Target: Response regulatory domain-containing protein from Geodermatophilaceae (possibly one domain of it).

Target sequence: MRVLVAARDVRVRRSLSSLLELHGDRVVGTTGTPRLLAQLATDLAPDLVVLELSRREHAQDLLVVAELARRGRAVIAVCSGRISMTAVLRAGARACLDEDVEFPDRLAEAVRSVTPPPLPAPPR

Starting antibody Fv, numbered sequentially along each chain: VH: EVQLVESGGGLVQPGGSLRLSCAASGFTFSKSLMHWVRQAPGKGLEWVARISIKSGDTRYADSVKGRFTISADTSKNTAYLQMNSLRAEDTAVYYCARINSENRFLWLFLSYWGQGTLVTVSS VL: DIQMTQSPSSLSASVGDRVTITCRASQDLSRGENAFLAWYQQKPGKAPKLLIYWGSELASGVPSRFSGSGSGTDFTLTISSLQPEDFATYYCQQSVLYPWTFGQGTKVEIK

In silico complex, binder last:
Amino acid sequence: MRVLVAARDVRVRRSLSSLLELHGDRVVGTTGTPRLLAQLATDLAPDLVVLELSRREHAQDLLVVAELARRGRAVIAVCSGRISMTAVLRAGARACLDEDVEFPDRLAEAVRSVTPPPLPAPPR
Amino acid sequence: EVQLVESGGGLVQPGGSLRLSCAASGFTFSKSLMHWVRQAPGKGLEWVARISIKSGDTRYADSVKGRFTISADTSKNTAYLQMNSLRAEDTAVYYCARINSENRFLWLFLSYWGQGTLVTVSS
Amino acid sequence: DIQMTQSPSSLSASVGDRVTITCRASQDLSRGENAFLAWYQQKPGKAPKLLIYWGSELASGVPSRFSGSGSGTDFTLTISSLQPEDFATYYCQQSVLYPWTFGQGTKVEIK
């Protein structure tokens, strides 16, 4: 899976990237500036966008989700704090994940649910 | 302040059973991951089991699978390790440990450890 | 399972010395810019204490003389100027997959 990661905090971008790659996905780009996602998605042609939503700027981030979804991009949103999951899904995100101690496993599950598994790969 | 206090260790015969307790304080127990790690006398550390308190999901080392059961009681802020069919090779100091559930960058690392309780399995 | 091998098994050093301990994993522990690798210190009769996480990040309250480095399958814990309180056994640990596994330990003795 080719994944474009967006989060304003550099440590969050690194952590998300490491977790995606732990489970076999490839991070093809990152950005600290979510408004650039539509252009970066055009340039990189990712299979999936993972976006950490800002508590303070979540309305702007939801507009980014909606623009990506309108362009046919699959988006998984990471919701920190009090952000309406319903609003995120209505904007067109394929999943909205809470940040908790189970997040590493839930991220892996969400990626698989958005993109059907490929035909059986060689074992190992 | 985070505290983990193990209890329930002691001397037991092979084939016997013990239940270890890990009393927890100073953090939100219901949202934690709790682990048991053991150390045989003069030996290194061996991971045993873990439980997600929120979901109840468990994982076990192959050496204990089917014999040990990890559990938790949120009303008592206590994790447990039920050890059945004990063998001499289960002799160890048993530590409970937890991740720092309040720091997303530490969710895969054991930030807090109890002082341990000794289990001796001997005839 | 991922096997973790430490070297040396033990060492003696003087106060002020630079000490290095190595850890080799049977599989790649790096993902992106991070490694799923921790270092713990265990003093005699005490529980282990987290020193380093993500391969190189210093845990809270750990003195800056401790550092972690490496990537892939090879990792190093360095103590830049050994102090008397650093007498302990040091363990590496991987968190890539269950069962989480530890190295066999490296005992550091102060002369």

All structures and outcomes here are computed predictions, assessed at the interface rather than measured.

## Mutant 1: light Tyr53Asp

Light Tyr53Asp vs. the baseline, which is the starting design: predicted weaker. This framework tyrosine only grazes the target's Arg11, and aspartate makes no steady contact at all. Neighboring light Trp54 also stops packing on target Ser18. The shorter acid may not reach Arg11, but such small contact changes leave the cause uncertain. Tyrosine stays.

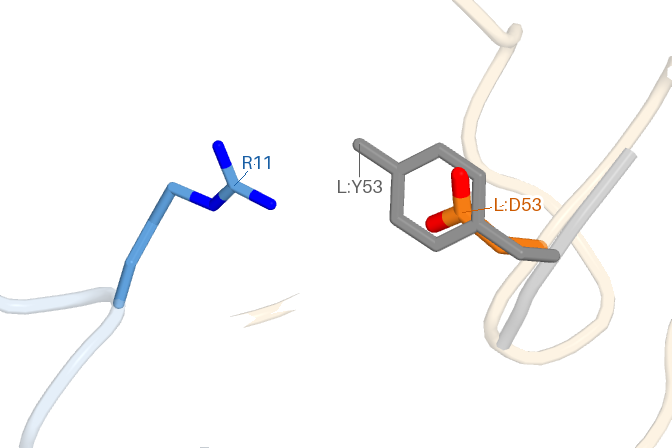
Light Tyr53Asp near target Arg11, with the old side chain in gray, the new one in orange and the target's residues in blue. In every panel, a dashed line is a polar contact in that particular model; the description keeps to bonds found in a majority of the models.

## Mutant 2: heavy Leu108Gly

With heavy Leu108Gly, the binder is predicted to bind more weakly than the baseline. Leucine, in CDR-H3, brushes the target's Leu19, and glycine gives up that contact. Heavy Trp107 gains packing on target Pro104, evidently too little to compensate. Removing the side chain probably leaves a hydrophobic spot uncovered and may loosen the loop. The swap is dropped.

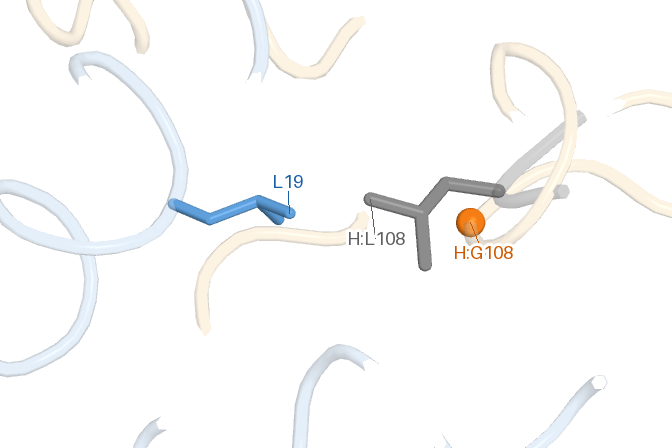
Heavy Leu108Gly, shown with target Leu19.

## Mutant 3: light Glu33Ser

The light Glu33Ser swap seems to do little to predicted binding. Glutamate, in CDR-L1, packs against the target's Arg14 and forms a salt bridge with it, whereas serine just skims Arg14 and Ser18. The bridge may be worth little overall, as is common when ion pairs compete with water. The baseline keeps glutamate.

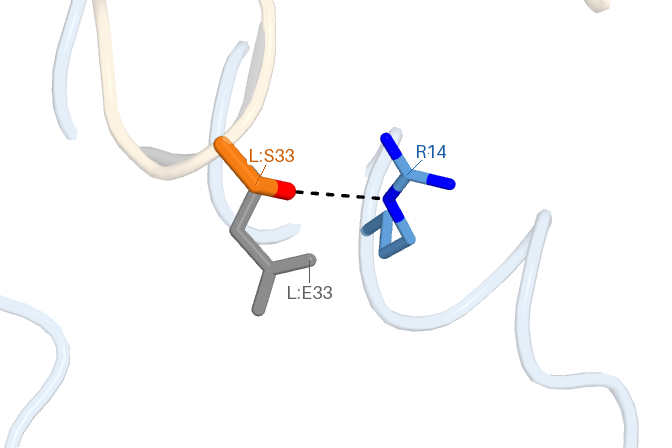
Light Glu33Ser, shown with target Arg14.

## Mutant 4: light Gly32Asp

Light Gly32Asp is predicted to lower affinity. The backbone of this CDR-L1 glycine hydrogen-bonds to the target's Glu21. Aspartate packs on target Ser17 instead, while light Glu33 loses its packing on target Arg14 and light Trp54 its packing on target Ser18. A plausible cause is the negative charge introduced near Glu21. The baseline is unchanged.

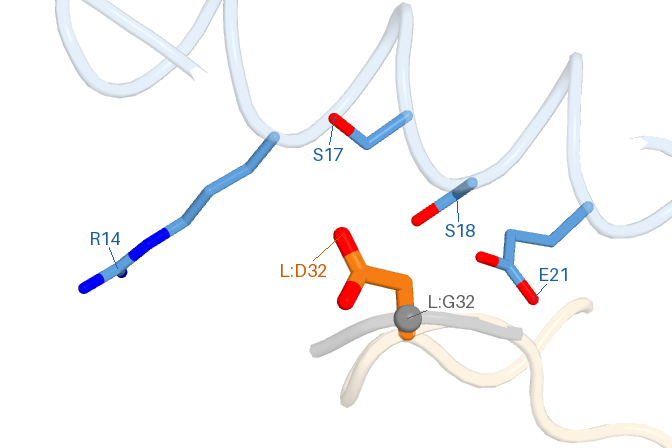
Light Gly32Asp among target Arg14, Ser17, Ser18 and Glu21.

## Mutant 5: heavy Phe105Glu

Against the baseline, heavy Phe105Glu loses by a wide margin on predicted affinity. The CDR-H3 phenylalanine lies against Arg11, Val12 and Ser15 on a target helix. Glutamate still packs on Arg11 and hydrogen-bonds to Ser15, but no longer covers Val12. Heavy Arg59 also gains a salt bridge to target Asp105.

These new polar contacts apparently cannot replace a broad nonpolar ring, and a carboxylate is costly to shield from water. Phenylalanine stays.

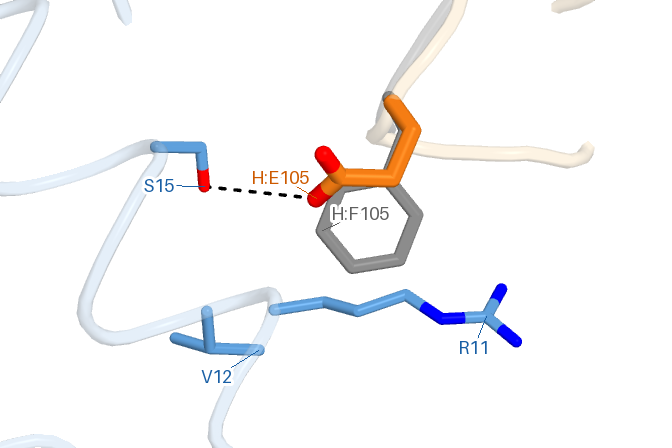
Heavy Phe105Glu beside target Arg11, Val12 and Ser15.

## Mutant 6: light Gly32Tyr

Light Gly32Tyr vs. the baseline: predicted stronger. Tyrosine preserves glycine's backbone hydrogen bond to the target's Glu21 and adds packing on Ser17, Glu21 and Val27. The likely benefit is a large, uncharged ring covering surface that glycine leaves bare.

Light Trp54 loses its packing on target Ser18 here too, so that loss alone is unlikely to explain mutants 1 and 4. This design becomes the baseline.

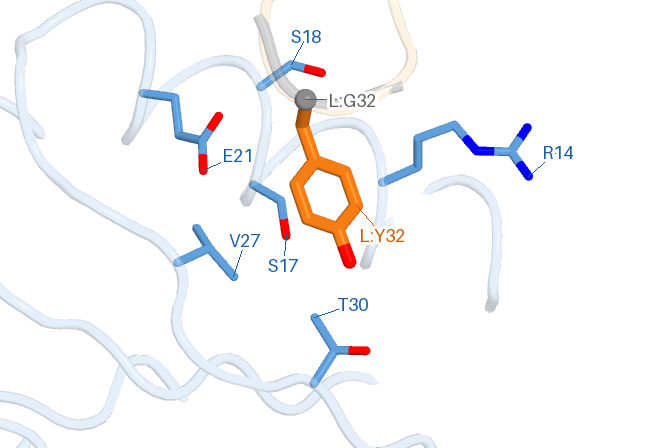
Light Gly32Tyr among target Arg14, Ser17, Ser18, Glu21, Val27 and Thr30.

## Mutant 7: light Asn34Tyr

With light Asn34Tyr, the binder is expected to bind about as strongly as the baseline. The CDR-L1 asparagine packs on the target's Arg14 and hydrogen-bonds to Ser18. Tyrosine gives up that bond and packs on Arg14, Ser15 and Ser18. On this polar stretch, the wider contact and the lost bond may cancel. Asparagine is retained.

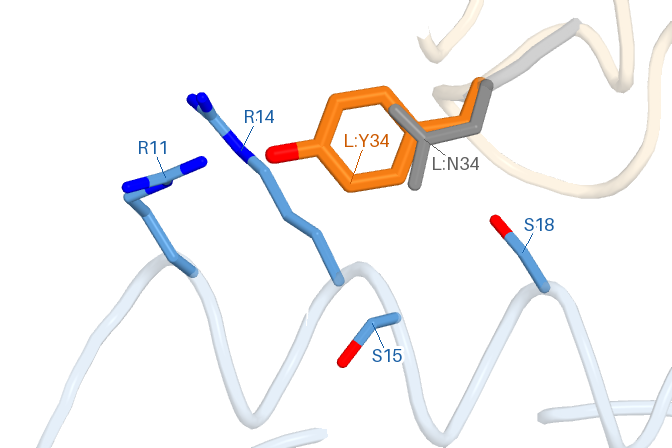
Light Asn34Tyr beside target Arg11, Arg14, Ser15 and Ser18.

## Mutant 8: light Phe36Ile

The light Phe36Ile swap seems to hurt predicted binding. Phenylalanine, in CDR-L1, rests on the target's Ser18, Leu19 and Leu22. Isoleucine only grazes Ser18, and the binder shifts on the target.

Heavy Leu33 loses its packing on target Val101, heavy Lys54 loses its salt bridge to target Asp100, and heavy Ser52 moves its hydrogen bond from target Glu102 to Asp105. Heavy Lys31 now packs on target Glu102, and heavy Arg104 gains a backbone hydrogen bond with target Ser15. The ring appears to help seat the whole Fv, with a reach that isoleucine lacks. The swap is dropped.

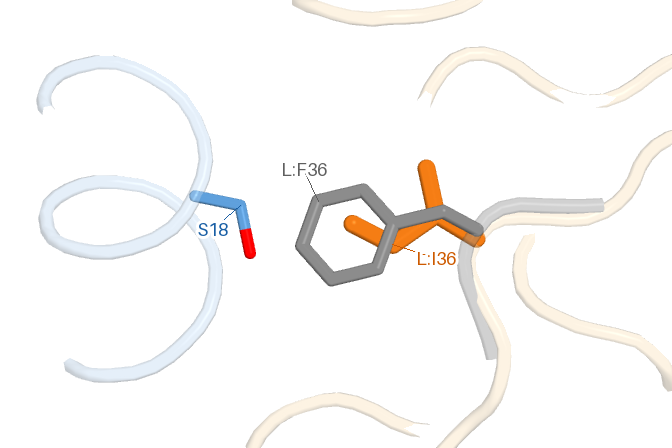
Light Phe36Ile near target Ser18, with the old binder laid onto the new pose.

## Mutant 9: heavy Leu108Phe

Heavy Leu108Phe is predicted to enhance affinity. Where leucine only brushes the target's Leu19, phenylalanine packs on Leu19, Leu22 and Pro104. Light Phe36 gives up its own contact with Leu19, and heavy Trp107 gains target Pro104.

That Trp107 contact also appears with glycine at this position, so the gain more likely comes from the ring filling a hydrophobic patch. Glycine, leucine and phenylalanine improve in order of size. The baseline now carries light Gly32Tyr/heavy Leu108Phe.

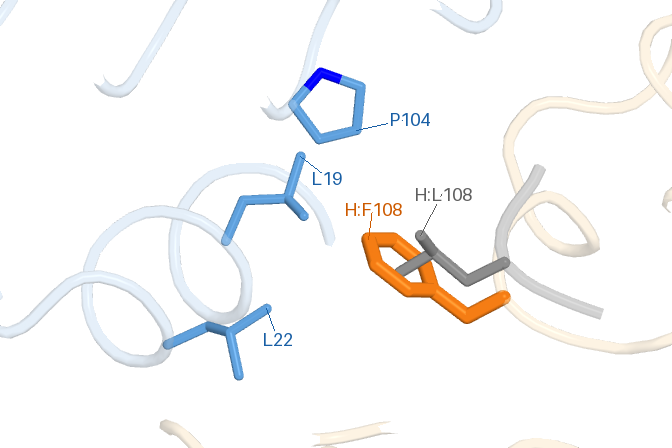
Heavy Leu108Phe beside target Leu19, Leu22 and Pro104.

## Mutant 10: heavy Asp57Lys

Against the baseline, heavy Asp57Lys roughly ties on predicted affinity. The CDR-H2 aspartate sits near a like charge, the target's Asp105. Lysine removes that pairing and forms a salt bridge with target Glu109. This looks favorable, and the contacts do not explain why nothing is gained. Aspartate stays.

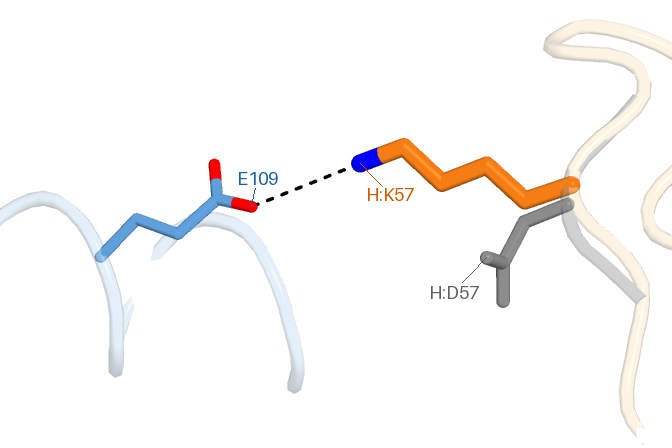
Heavy Asp57Lys, shown with target Glu109.

## Mutant 11: light Tyr32Asp

Light Tyr32Asp vs. the baseline: predicted weaker. Aspartate keeps the contact with the target's Ser17 and the backbone hydrogen bond to Glu21. However, it loses tyrosine's packing on Glu21 and Val27 and brings its charge close to that of Glu21. Aspartate has now lost to both glycine and tyrosine, which suggests that repulsion adds to the cost of removing the ring. Tyrosine is retained.

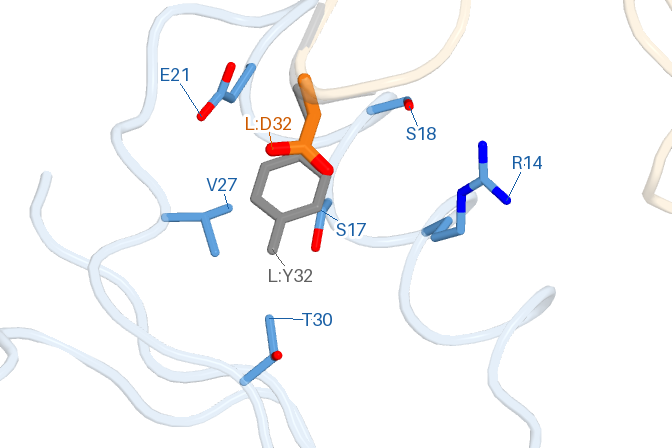
Light Tyr32Asp among target Arg14, Ser17, Ser18, Glu21, Val27 and Thr30.

## Mutant 12: heavy Asn100Asp

With heavy Asn100Asp, the binder is expected to bind about as well as the baseline. Although the position lies in CDR-H3, neither residue steadily contacts the target, so the added charge presumably has little to act on. The baseline is unchanged.

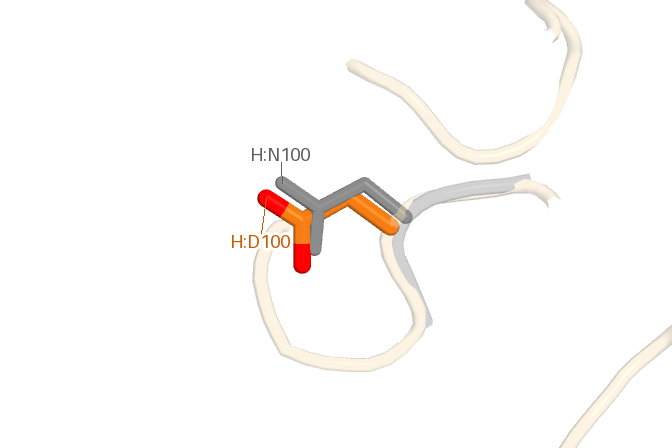
Heavy Asn100Asp, with no target residue close enough to be drawn.

## Mutant 13: light Gly55Ala

The light Gly55Ala swap seems to leave predicted binding where it is. Neither glycine nor alanine has a lasting target contact at this CDR-L2 position, and the extra methyl group appears to be tolerated. Glycine stays.

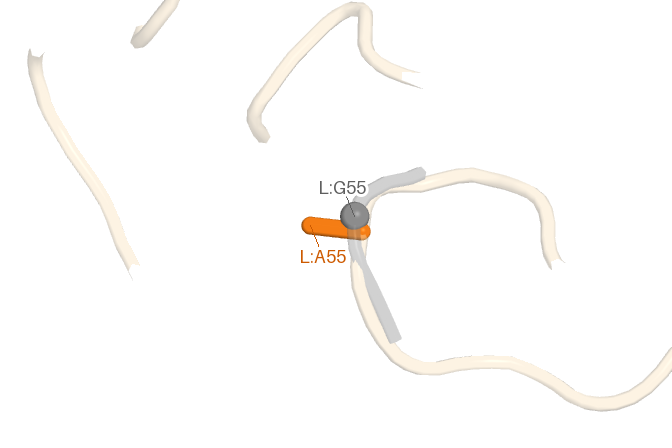
Light Gly55Ala, with no target residue close enough to be drawn.

## Mutant 14: light Glu57Ala

Light Glu57Ala is predicted to preserve affinity. This CDR-L2 glutamate makes no steady contact with the target, and neither does alanine, so the swap probably removes nothing the interface uses. It is not carried forward.

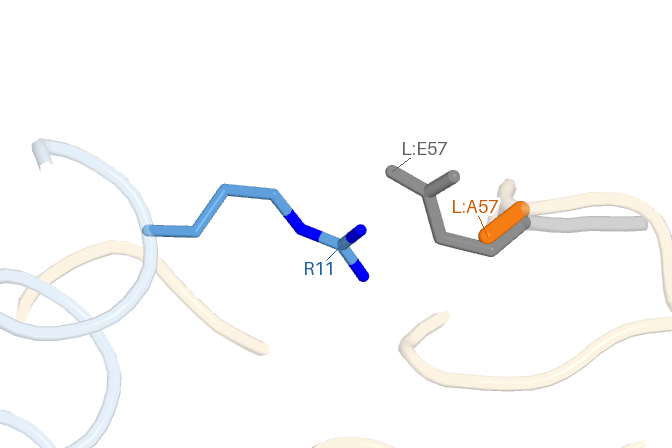
Light Glu57Ala, shown with target Arg11.

## What the target wants

The best design is light Gly32Tyr/heavy Leu108Phe. Its interface is confidently modelled, and it is predicted to bind far more strongly than the starting design.

Final sequence: VH: EVQLVESGGGLVQPGGSLRLSCAASGFTFSKSLMHWVRQAPGKGLEWVARISIKSGDTRYADSVKGRFTISADTSKNTAYLQMNSLRAEDTAVYYCARINSENRFLWFFLSYWGQGTLVTVSS VL: DIQMTQSPSSLSASVGDRVTITCRASQDLSRYENAFLAWYQQKPGKAPKLLIYWGSELASGVPSRFSGSGSGTDFTLTISSLQPEDFATYYCQQSVLYPWTFGQGTKVEIK

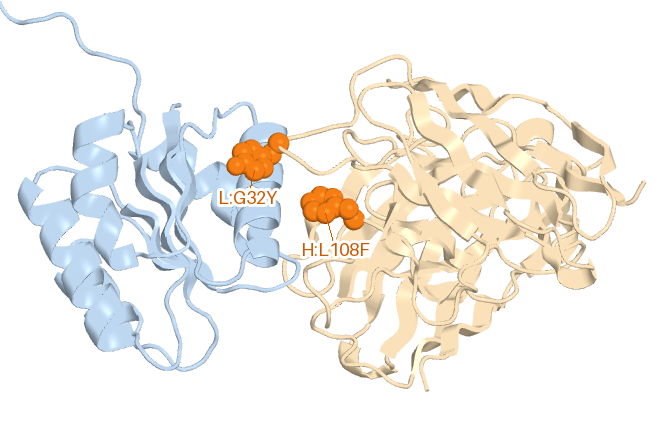
The final complex, with the target in pale blue, the binder in pale orange and the side chains that differ from the start as orange spheres.

The predictions favor aromatic rings at four binder positions. Heavy Phe105 covers the target's Arg11, Val12 and Ser15, and heavy Phe108 covers Leu19, Leu22 and Pro104. Light Phe36 rests on target Ser18 and Leu22, and light Tyr32 on Ser17, Glu21 and Val27.

Other modelled contacts are never swapped, so their worth is untested. Heavy Trp107 packs along target Glu99 to Val101, Phe103 and Pro104, and light Arg31 lies against target Ser18, Glu21 and Leu22. Heavy Arg50, Lys54 and Arg104 pair with acidic target residues, while heavy Ser52 and Ser55 hydrogen-bond to target Glu102.

The predictions disfavor an acid at light 32, light 53 or heavy 105, and a smaller side chain at light 36 or heavy 108. They are largely indifferent to the swaps tried at light 33, light 34 and heavy 57, and at positions with no steady contact. Here they reward uncharged rings that cover more nonpolar surface, while gaining or losing a salt bridge counts for little in the mutants tried.